# Varying a minibinder against a Hymenobacter protein

The target was a secretion system C-terminal sorting domain-containing protein from Hymenobacter.

Target sequence: MTSFTATWTGKHPTLNWATASERNSAYFDVERSLDGGRTFKVVGQVTGAGTATTRTDYKYDDMTLTQATVGTVFYRLRQVDLDKKSATSVVRSVQVPAAAHTFQAGVFPNPYENTVTVQFNTLGAGPVSITVHDVLGQRLLQKTMTYNAAGEQELKLPQATSWPVGVYYLTIRQGNQQKVVKMSHR

Starting minibinder: SAEEEFDRLVEELARQLQEQIRERRRRAGGSRRELGLPPDPDDPEDMALFDQILAQLQALRVQ

This is the structural model for those sequences.
């Protein structure tokens, strides 16, 4: 096994590994620990190449994390041969951010005097839209941004500096998730 | 579209907000000019009504 990485894609962990060659390779068990590396459980299996004389690249997306999982998650691979002999890889870790499970948004400062920033977490790659309405329901802003991954984001709204003193509805959406936030200009 | 439908819902709820504020000001003896003013961010009763509308918008799922 010539490489093994575990990374956070913005929505779930992804494991990538490679072999320089394989002999009688049946499969890889993907093992995960949620207790600091003390115990590991199989969460997935990837079919091996059998016998290969050249590099084989593998990928596994761990779609089995629950919404309660936050913090450091550990992974290792167990390569299992056709004769049932096995060997484990080194352990890799992934940081699962607190915001990975729910769509959250807010503005600060709130109330704002001059500038205001929207804070939100993306749930994955894709478009995010922001719409602002005044108290009469008139749309003052519509903006779409595209992100490459899930994660914590900030977006300044320089247009809001010119709006009258008052309160506004800020709506932020990604996919089928949305939040409506009160934004106050003083 | 879903955004157009959401915009229509915001306009409807904002109209309801303005009507509720106008009626409260009328019962409190407000002048005709005061009845037409927008929600006052320094008036806690106006903001309580605004917050009720915000909660309604947050509870809505637009398809």
């Amino acid at each position: 096994m010539t490489s093994f990485t575990a990374t956070w894609t913005g929505k779930h962990p992804t494991l990538n590994w490679a072999t320089a060659s394989e002999r009688n390779s049946a499969y890889f068990d993907v093992e995960r620990s949620l207790d600091g590396g003390r115990t590991f459980k199989v969460v997935g299996q990837v079919t091996g190449a059998g016998t290969a004389t050249t590099r084989t690249d593998y990928k596994y997306d761990d779609m089995t994390l629950t919404q309660a999982t936050v913090g450091t998650v550990f992974y290792r691979l167990r390569q299992v041969d056709l004769d049932k002999k096995s060997a484990t890889s080194v352990v890799r870790s992934v940081q699962v951010p607190a915001a990975a499970h729910t769509f959250q948004a807010g503005v600060f400062p709130n109330p704002y005097e001059n500038t205001v920033t929207v804070q939100f977490n993306t749930l994955g790659a894709g478009p995010v839209s922001i719409t602002v309405h005044d108290v009469l329901g008139q749309r003052l802003l519509q903006k779409t941004m595209t992100y490459n991954a899930a994660g914590e984001q900030e977006l300044k709204l320089p247009q809001a500096t010119s709006w009258p003193v008052g309160v506004y509805y800020l709506t932020i959406r990604q996919g089928n998730q949305q939040k409506v936030v009160k934004m106050s200009h003083r | 579209s879903a955004e157009e439908e959401f915009d229509r819902l915001v306009e409807e709820l904002a109209r309801q907000l303005q009507e509720q504020i106008r009626e409260r000001r009328r019962r409190a003896g407000g002048s005709r000019r005061e009845l037409g003013l927008p929600p006052d961010p320094d008036d806690p009763e106006d903001m309580a009504l605004f917050d009720q509308i915000l909660a309604q918008l947050q509870a809505l799922r637009v398809q």

Every structure and outcome here came from a model's predictions, and none was measured.

1. Leu60→Gln left the design about as likely to bind, by the model. In the binder's C-terminal loop, leucine had made no lasting contact, while glutamine formed a backbone hydrogen bond to target Gln178. That bond brought no evident advantage, and the starting design remained the incumbent, the best so far.

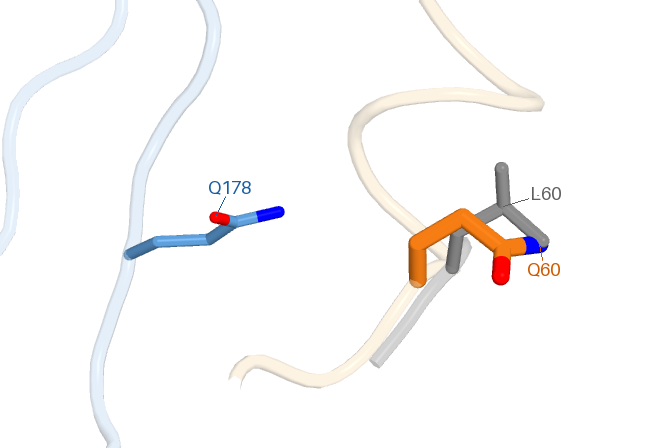
Leu60→Gln beside target Gln178, with the old side chain in gray, the new one in orange and the target in blue. Each close-up shows one of several predicted models, with close polar atoms joined by dashes; the text follows the consensus of the predictions, so the two can differ.

2. Ala14→Val + Leu57→Ile + Leu60→Ile underperformed in silico and was dropped. Ala14, on the binder's helix 1, had rested against target Leu136, and Leu57, on helix 3, against target Tyr169 and Val180. The model could not place the variant reliably. All the new side chains branch close to the backbone, which can disturb helical packing, but no single substitution could be blamed.

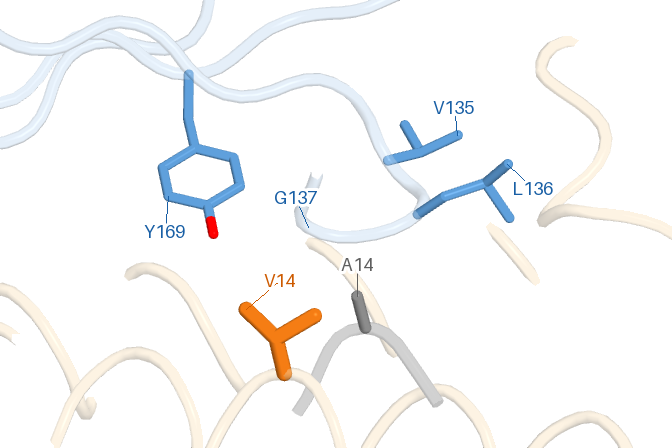
Ala14→Val with target Val135, Leu136, Gly137 and Tyr169.

3. Asp7→Ser came out level with the incumbent by the score and was not kept. The helix 1 aspartate had hydrogen-bonded to target His133 and formed a salt bridge with target Arg139. Serine preserved only the hydrogen bond, suggesting that the charge pair was dispensable here.

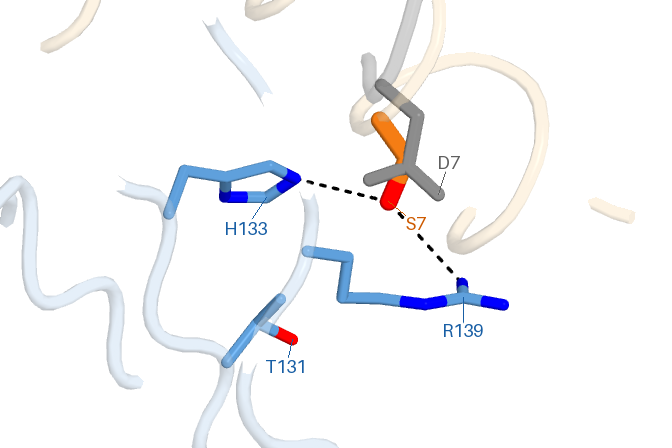
Asp7→Ser with target Thr131, His133 and Arg139.

4. Phe50→Met made binding less likely, by the model. From helix 3, the phenylalanine had lain against target Val135, Val167, Tyr169 and Lys182, whereas the methionine variant had no dependable placement. A flat, rigid ring probably covers this largely hydrophobic patch better than a flexible chain does. Phe50 stayed.

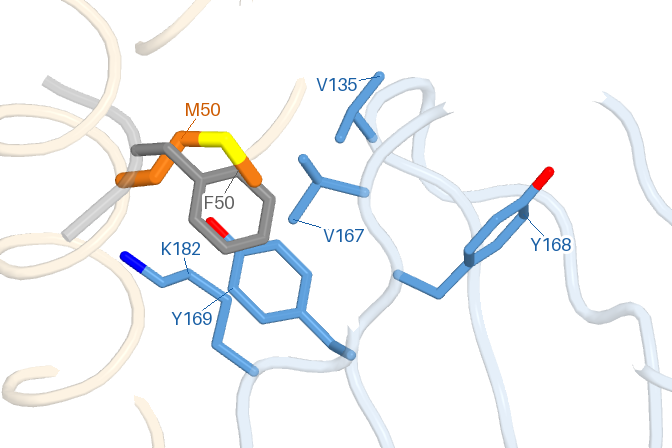
Phe50→Met among target Val135, Val167, Tyr168, Tyr169 and Lys182.

5. Arg61→Gln outperformed the incumbent in silico and replaced it. The loop arginine had only grazed target Asn176 and Gln177. Glutamine settled against target Gln178 and Lys179 and hydrogen-bonded to the backbone of target Val180. Its shorter, neutral side chain may suit a strand that already carries positive charge. Elsewhere, binder Glu3 gained contacts with target Ser129 and Arg173, and binder Phe6 with target Val180, while binder Leu54 lost touch with target Val181.

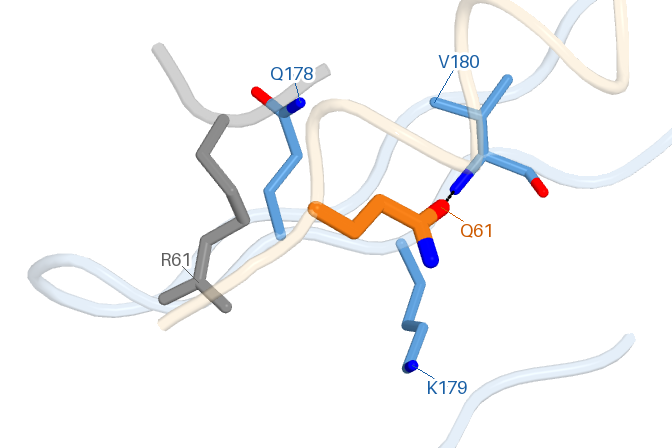
Arg61→Gln with target Gln178, Lys179 and Val180, the old binder superimposed on the new pose.

6. Leu54→Glu was far inferior by the score and was rejected. This helix 3 leucine had nestled against target Tyr169, Val180 and Lys182, and with glutamate the binding arrangement became uncertain. The cost of burying a charge against nonpolar groups likely outweighed any attraction to the lysine.

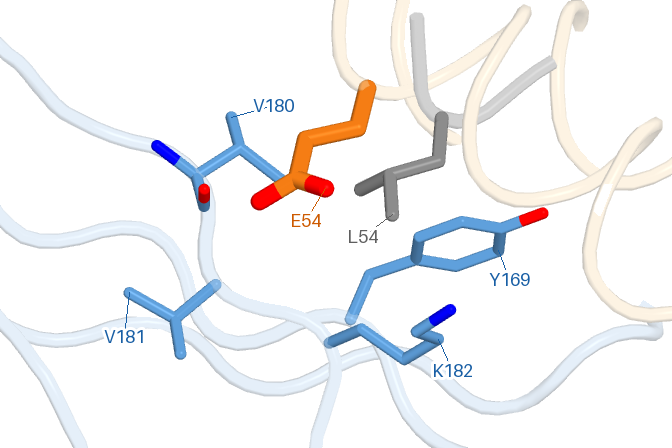
Leu54→Glu facing target Tyr169, Val180, Val181 and Lys182.

7. Leu54→Asp also underperformed by a wide margin in silico. No trustworthy complex emerged to show what replaced the leucine's packing. Aspartate offers the same charge as glutamate with less nonpolar surface, so both results pointed to a need for a hydrophobic side chain. The incumbent kept Leu54.

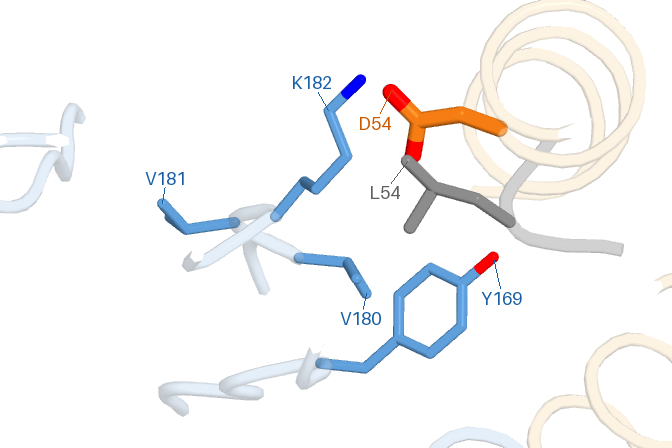
Leu54→Asp facing target Tyr169, Val180, Val181 and Lys182.

8. With Glu3→Pro + Ala14→Arg + Leu60→Arg, the design was much less likely to bind, by the model, and was set aside. Binder Glu3 had made a hydrogen bond to target Ser129 and a salt bridge with target Arg173. Ala14 had met target Leu136, and Leu60 had brushed target Gln178. The variant's position was unresolved. Proline cannot supply those polar contacts, and arginine may have crowded the alanine's site, but the effects could not be separated.

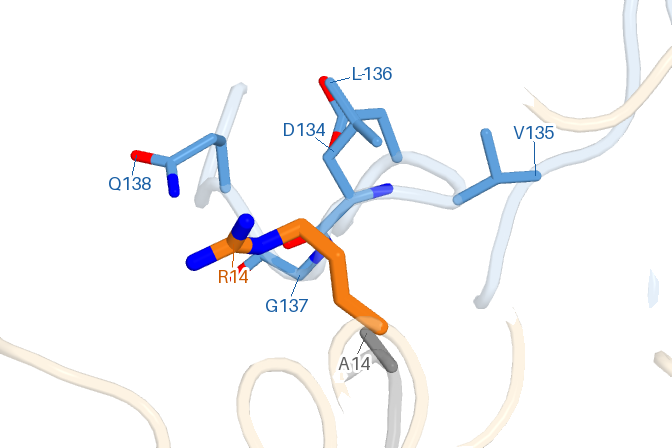
Ala14→Arg near target Asp134 through Gln138, the variant superimposed on the earlier design's pose.

9. Ala14→Lys + Asp51→Lys + Leu57→Met proved greatly inferior by the score, leaving the incumbent unchanged. Binder Asp51, on helix 3, had formed a salt bridge with target Lys182, so reversing its charge may have introduced repulsion. The other substitutions altered side chains that had touched target Leu136, Tyr169 and Val180. With no reliable structure for the variant, any of them could have contributed.

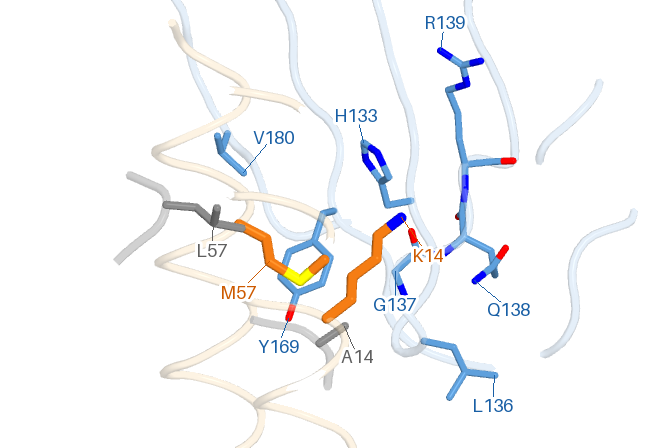
Ala14→Lys and Leu57→Met near target Leu136, Tyr169 and Val180, the variant superimposed on the earlier design's pose.

10. Ile53→Thr + Leu57→Ile + Leu60→Ile was superior by the score and became the incumbent. On helix 3, Thr53 only skimmed target Tyr169, where isoleucine had packed, while Ile57 maintained contact with target Tyr169 and Val180. Ile60 turned a faint touch on target Gln178 into a backbone hydrogen bond. Binder Phe6 traded target Gln178 for His133, and binder Glu3 lost its hold on target Ser129 and Arg173. Both new isoleucines had appeared in step 2, which cast suspicion on Ala14→Val there, although the designs also differed at positions 53 and 61.

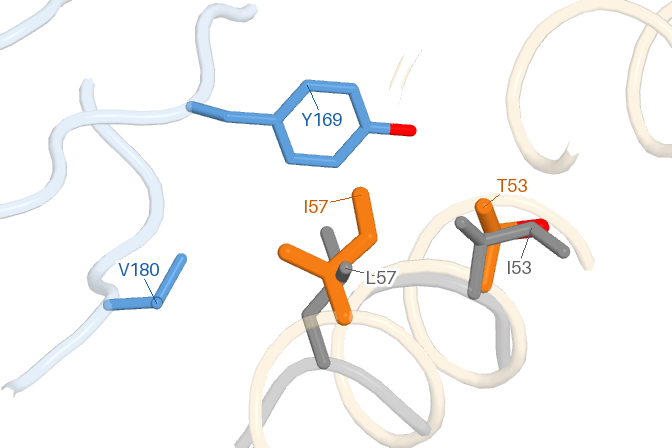
Leu57→Ile and Ile53→Thr with target Tyr169 and Val180.

11. Asp7→Val + Asp42→Glu + Ile57→Leu underperformed in silico and was not carried forward. Valine gave up the hydrogen bond to target His133 and the salt bridge with target Arg139. Binder loop position 42 had no stable contact either way, and Leu57 met the same partners as isoleucine, though packing shifted around binder Phe6, Val10 and Thr53. Since serine had been tolerated at position 7, the lost hydrogen bond was a plausible cause, but this step did not isolate it.

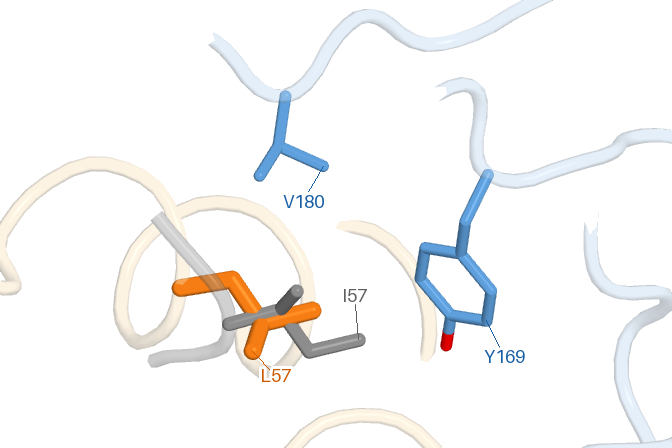
Ile57→Leu with target Tyr169 and Val180.

12. Asp42→Leu + Phe50→Trp + Gln58→Arg made binding far less likely, by the model, and was discarded. Binder Phe50 had occupied the patch around target Tyr169, and Gln58, on helix 3, had hydrogen-bonded to the backbone of target Val180. Asp42 had no regular partner. The variant could not be positioned with confidence. Tryptophan may have been too bulky for the patch, though the accompanying substitutions left that uncertain.

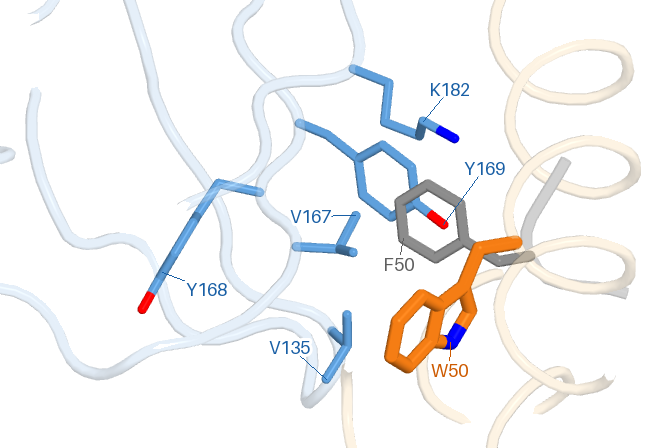
Phe50→Trp among target Val135, Val167, Tyr168, Tyr169 and Lys182.

13. Thr53→Trp underperformed heavily in silico, so threonine stayed. Tryptophan pressed against target Tyr169, which threonine had scarcely reached, and binder Val10 and Gln58 gained contacts too. However, binder Phe6 and Val10 came away from target His133, and binder Leu54 from target Val180. The large ring seems to have gained local packing at the expense of the wider fit.

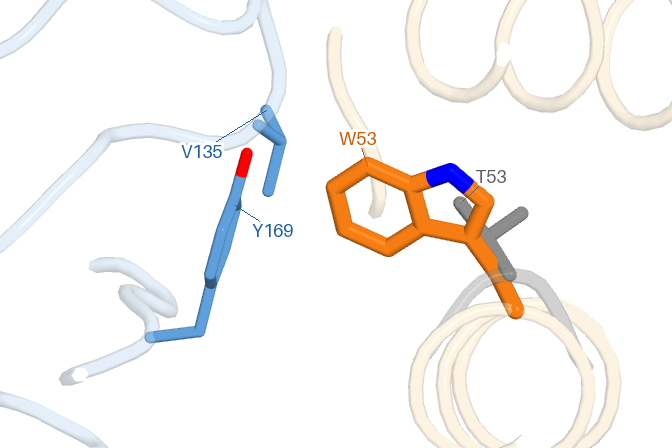
Thr53→Trp beside target Val135 and Tyr169.

14. Glu3→Gln gave a design more likely to bind, by the model, and it became the incumbent. Near the start of helix 1, glutamate had by now only a glancing contact with target Gln142. Glutamine packed against that residue and hydrogen-bonded to target Arg173. An amide, able to both donate and accept hydrogen bonds, may fit this polar corner better. Binder Asp7 also gained packing against target Arg139, while binder Glu11 eased off target Gly137.

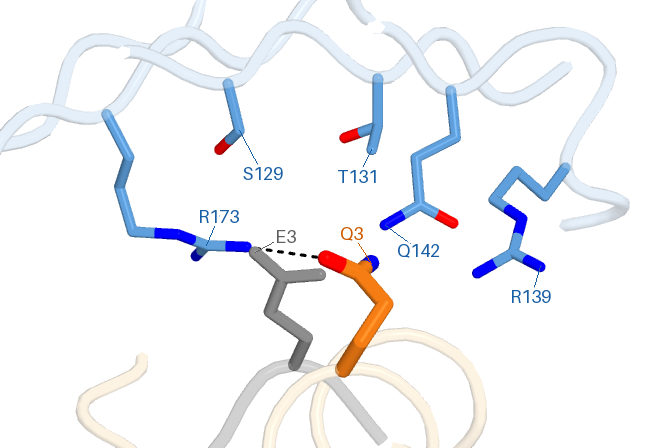
Glu3→Gln with target Ser129, Thr131, Arg139, Gln142 and Arg173.

15. Glu11→Lys was superior to the incumbent by the score and was kept. Both helix 1 side chains made only faint contact with target Leu136, Gly137 and Gln138. Farther away, binder Thr53 closed in on target Tyr169. The local contacts did not explain why the charge reversal helped.

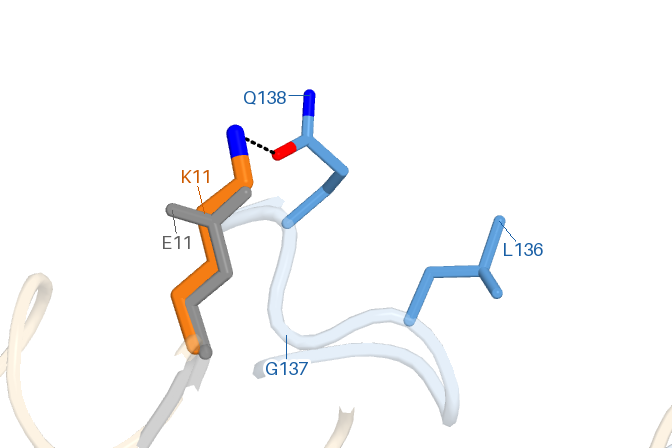
Glu11→Lys beside target Leu136, Gly137 and Gln138.

The design from step 15 was the best overall and far outperformed the start in silico. It carried Glu3→Gln + Glu11→Lys + Ile53→Thr + Leu57→Ile + Leu60→Ile + Arg61→Gln, and its interface was confidently predicted.

Final minibinder: SAQEEFDRLVKELARQLQEQIRERRRRAGGSRRELGLPPDPDDPEDMALFDQTLAQIQAIQVQ

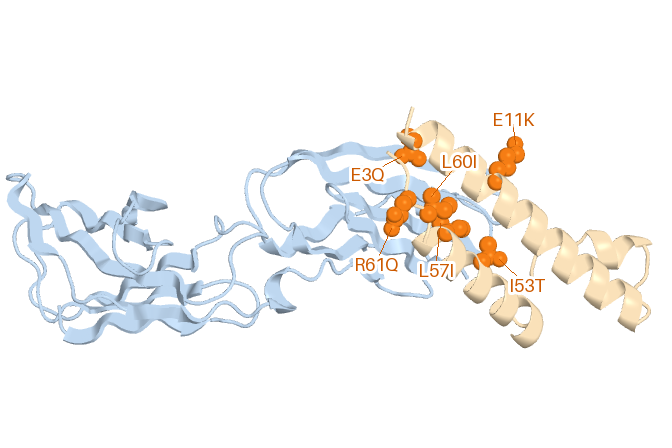
The final complex, with the target in pale blue, the binder in pale orange and side chains that differ from the start as orange spheres.

The predictions favor a binder whose helix 3 lays Phe50, Leu54 and an aliphatic residue at 57 across the hydrophobic surface formed by target Val135, Val167, Tyr169 and Val180. Polar contacts frame that core: binder Asp51 pairs with target Lys182, while binder Gln58 and the backbone at 60 hydrogen-bond to the target strand spanning Gln178 to Val180. On helix 1, Phe6 and Val10 cover target His133, position 7 appears to need a hydrogen-bonding partner for that histidine, and a small Ala14 fits against target Leu136. Glutamine at binder positions 3 and 61 and lysine at 11 are also favored, although none was a firm contact in the final structure.

The predictions argue most clearly against acidic residues at binder position 54, tryptophan at 53 and methionine at 50. Larger residues at 14, proline at 3, valine at 7, tryptophan at 50, lysine at 51 and arginine at 58 also deserve caution, but each was tried only alongside other substitutions.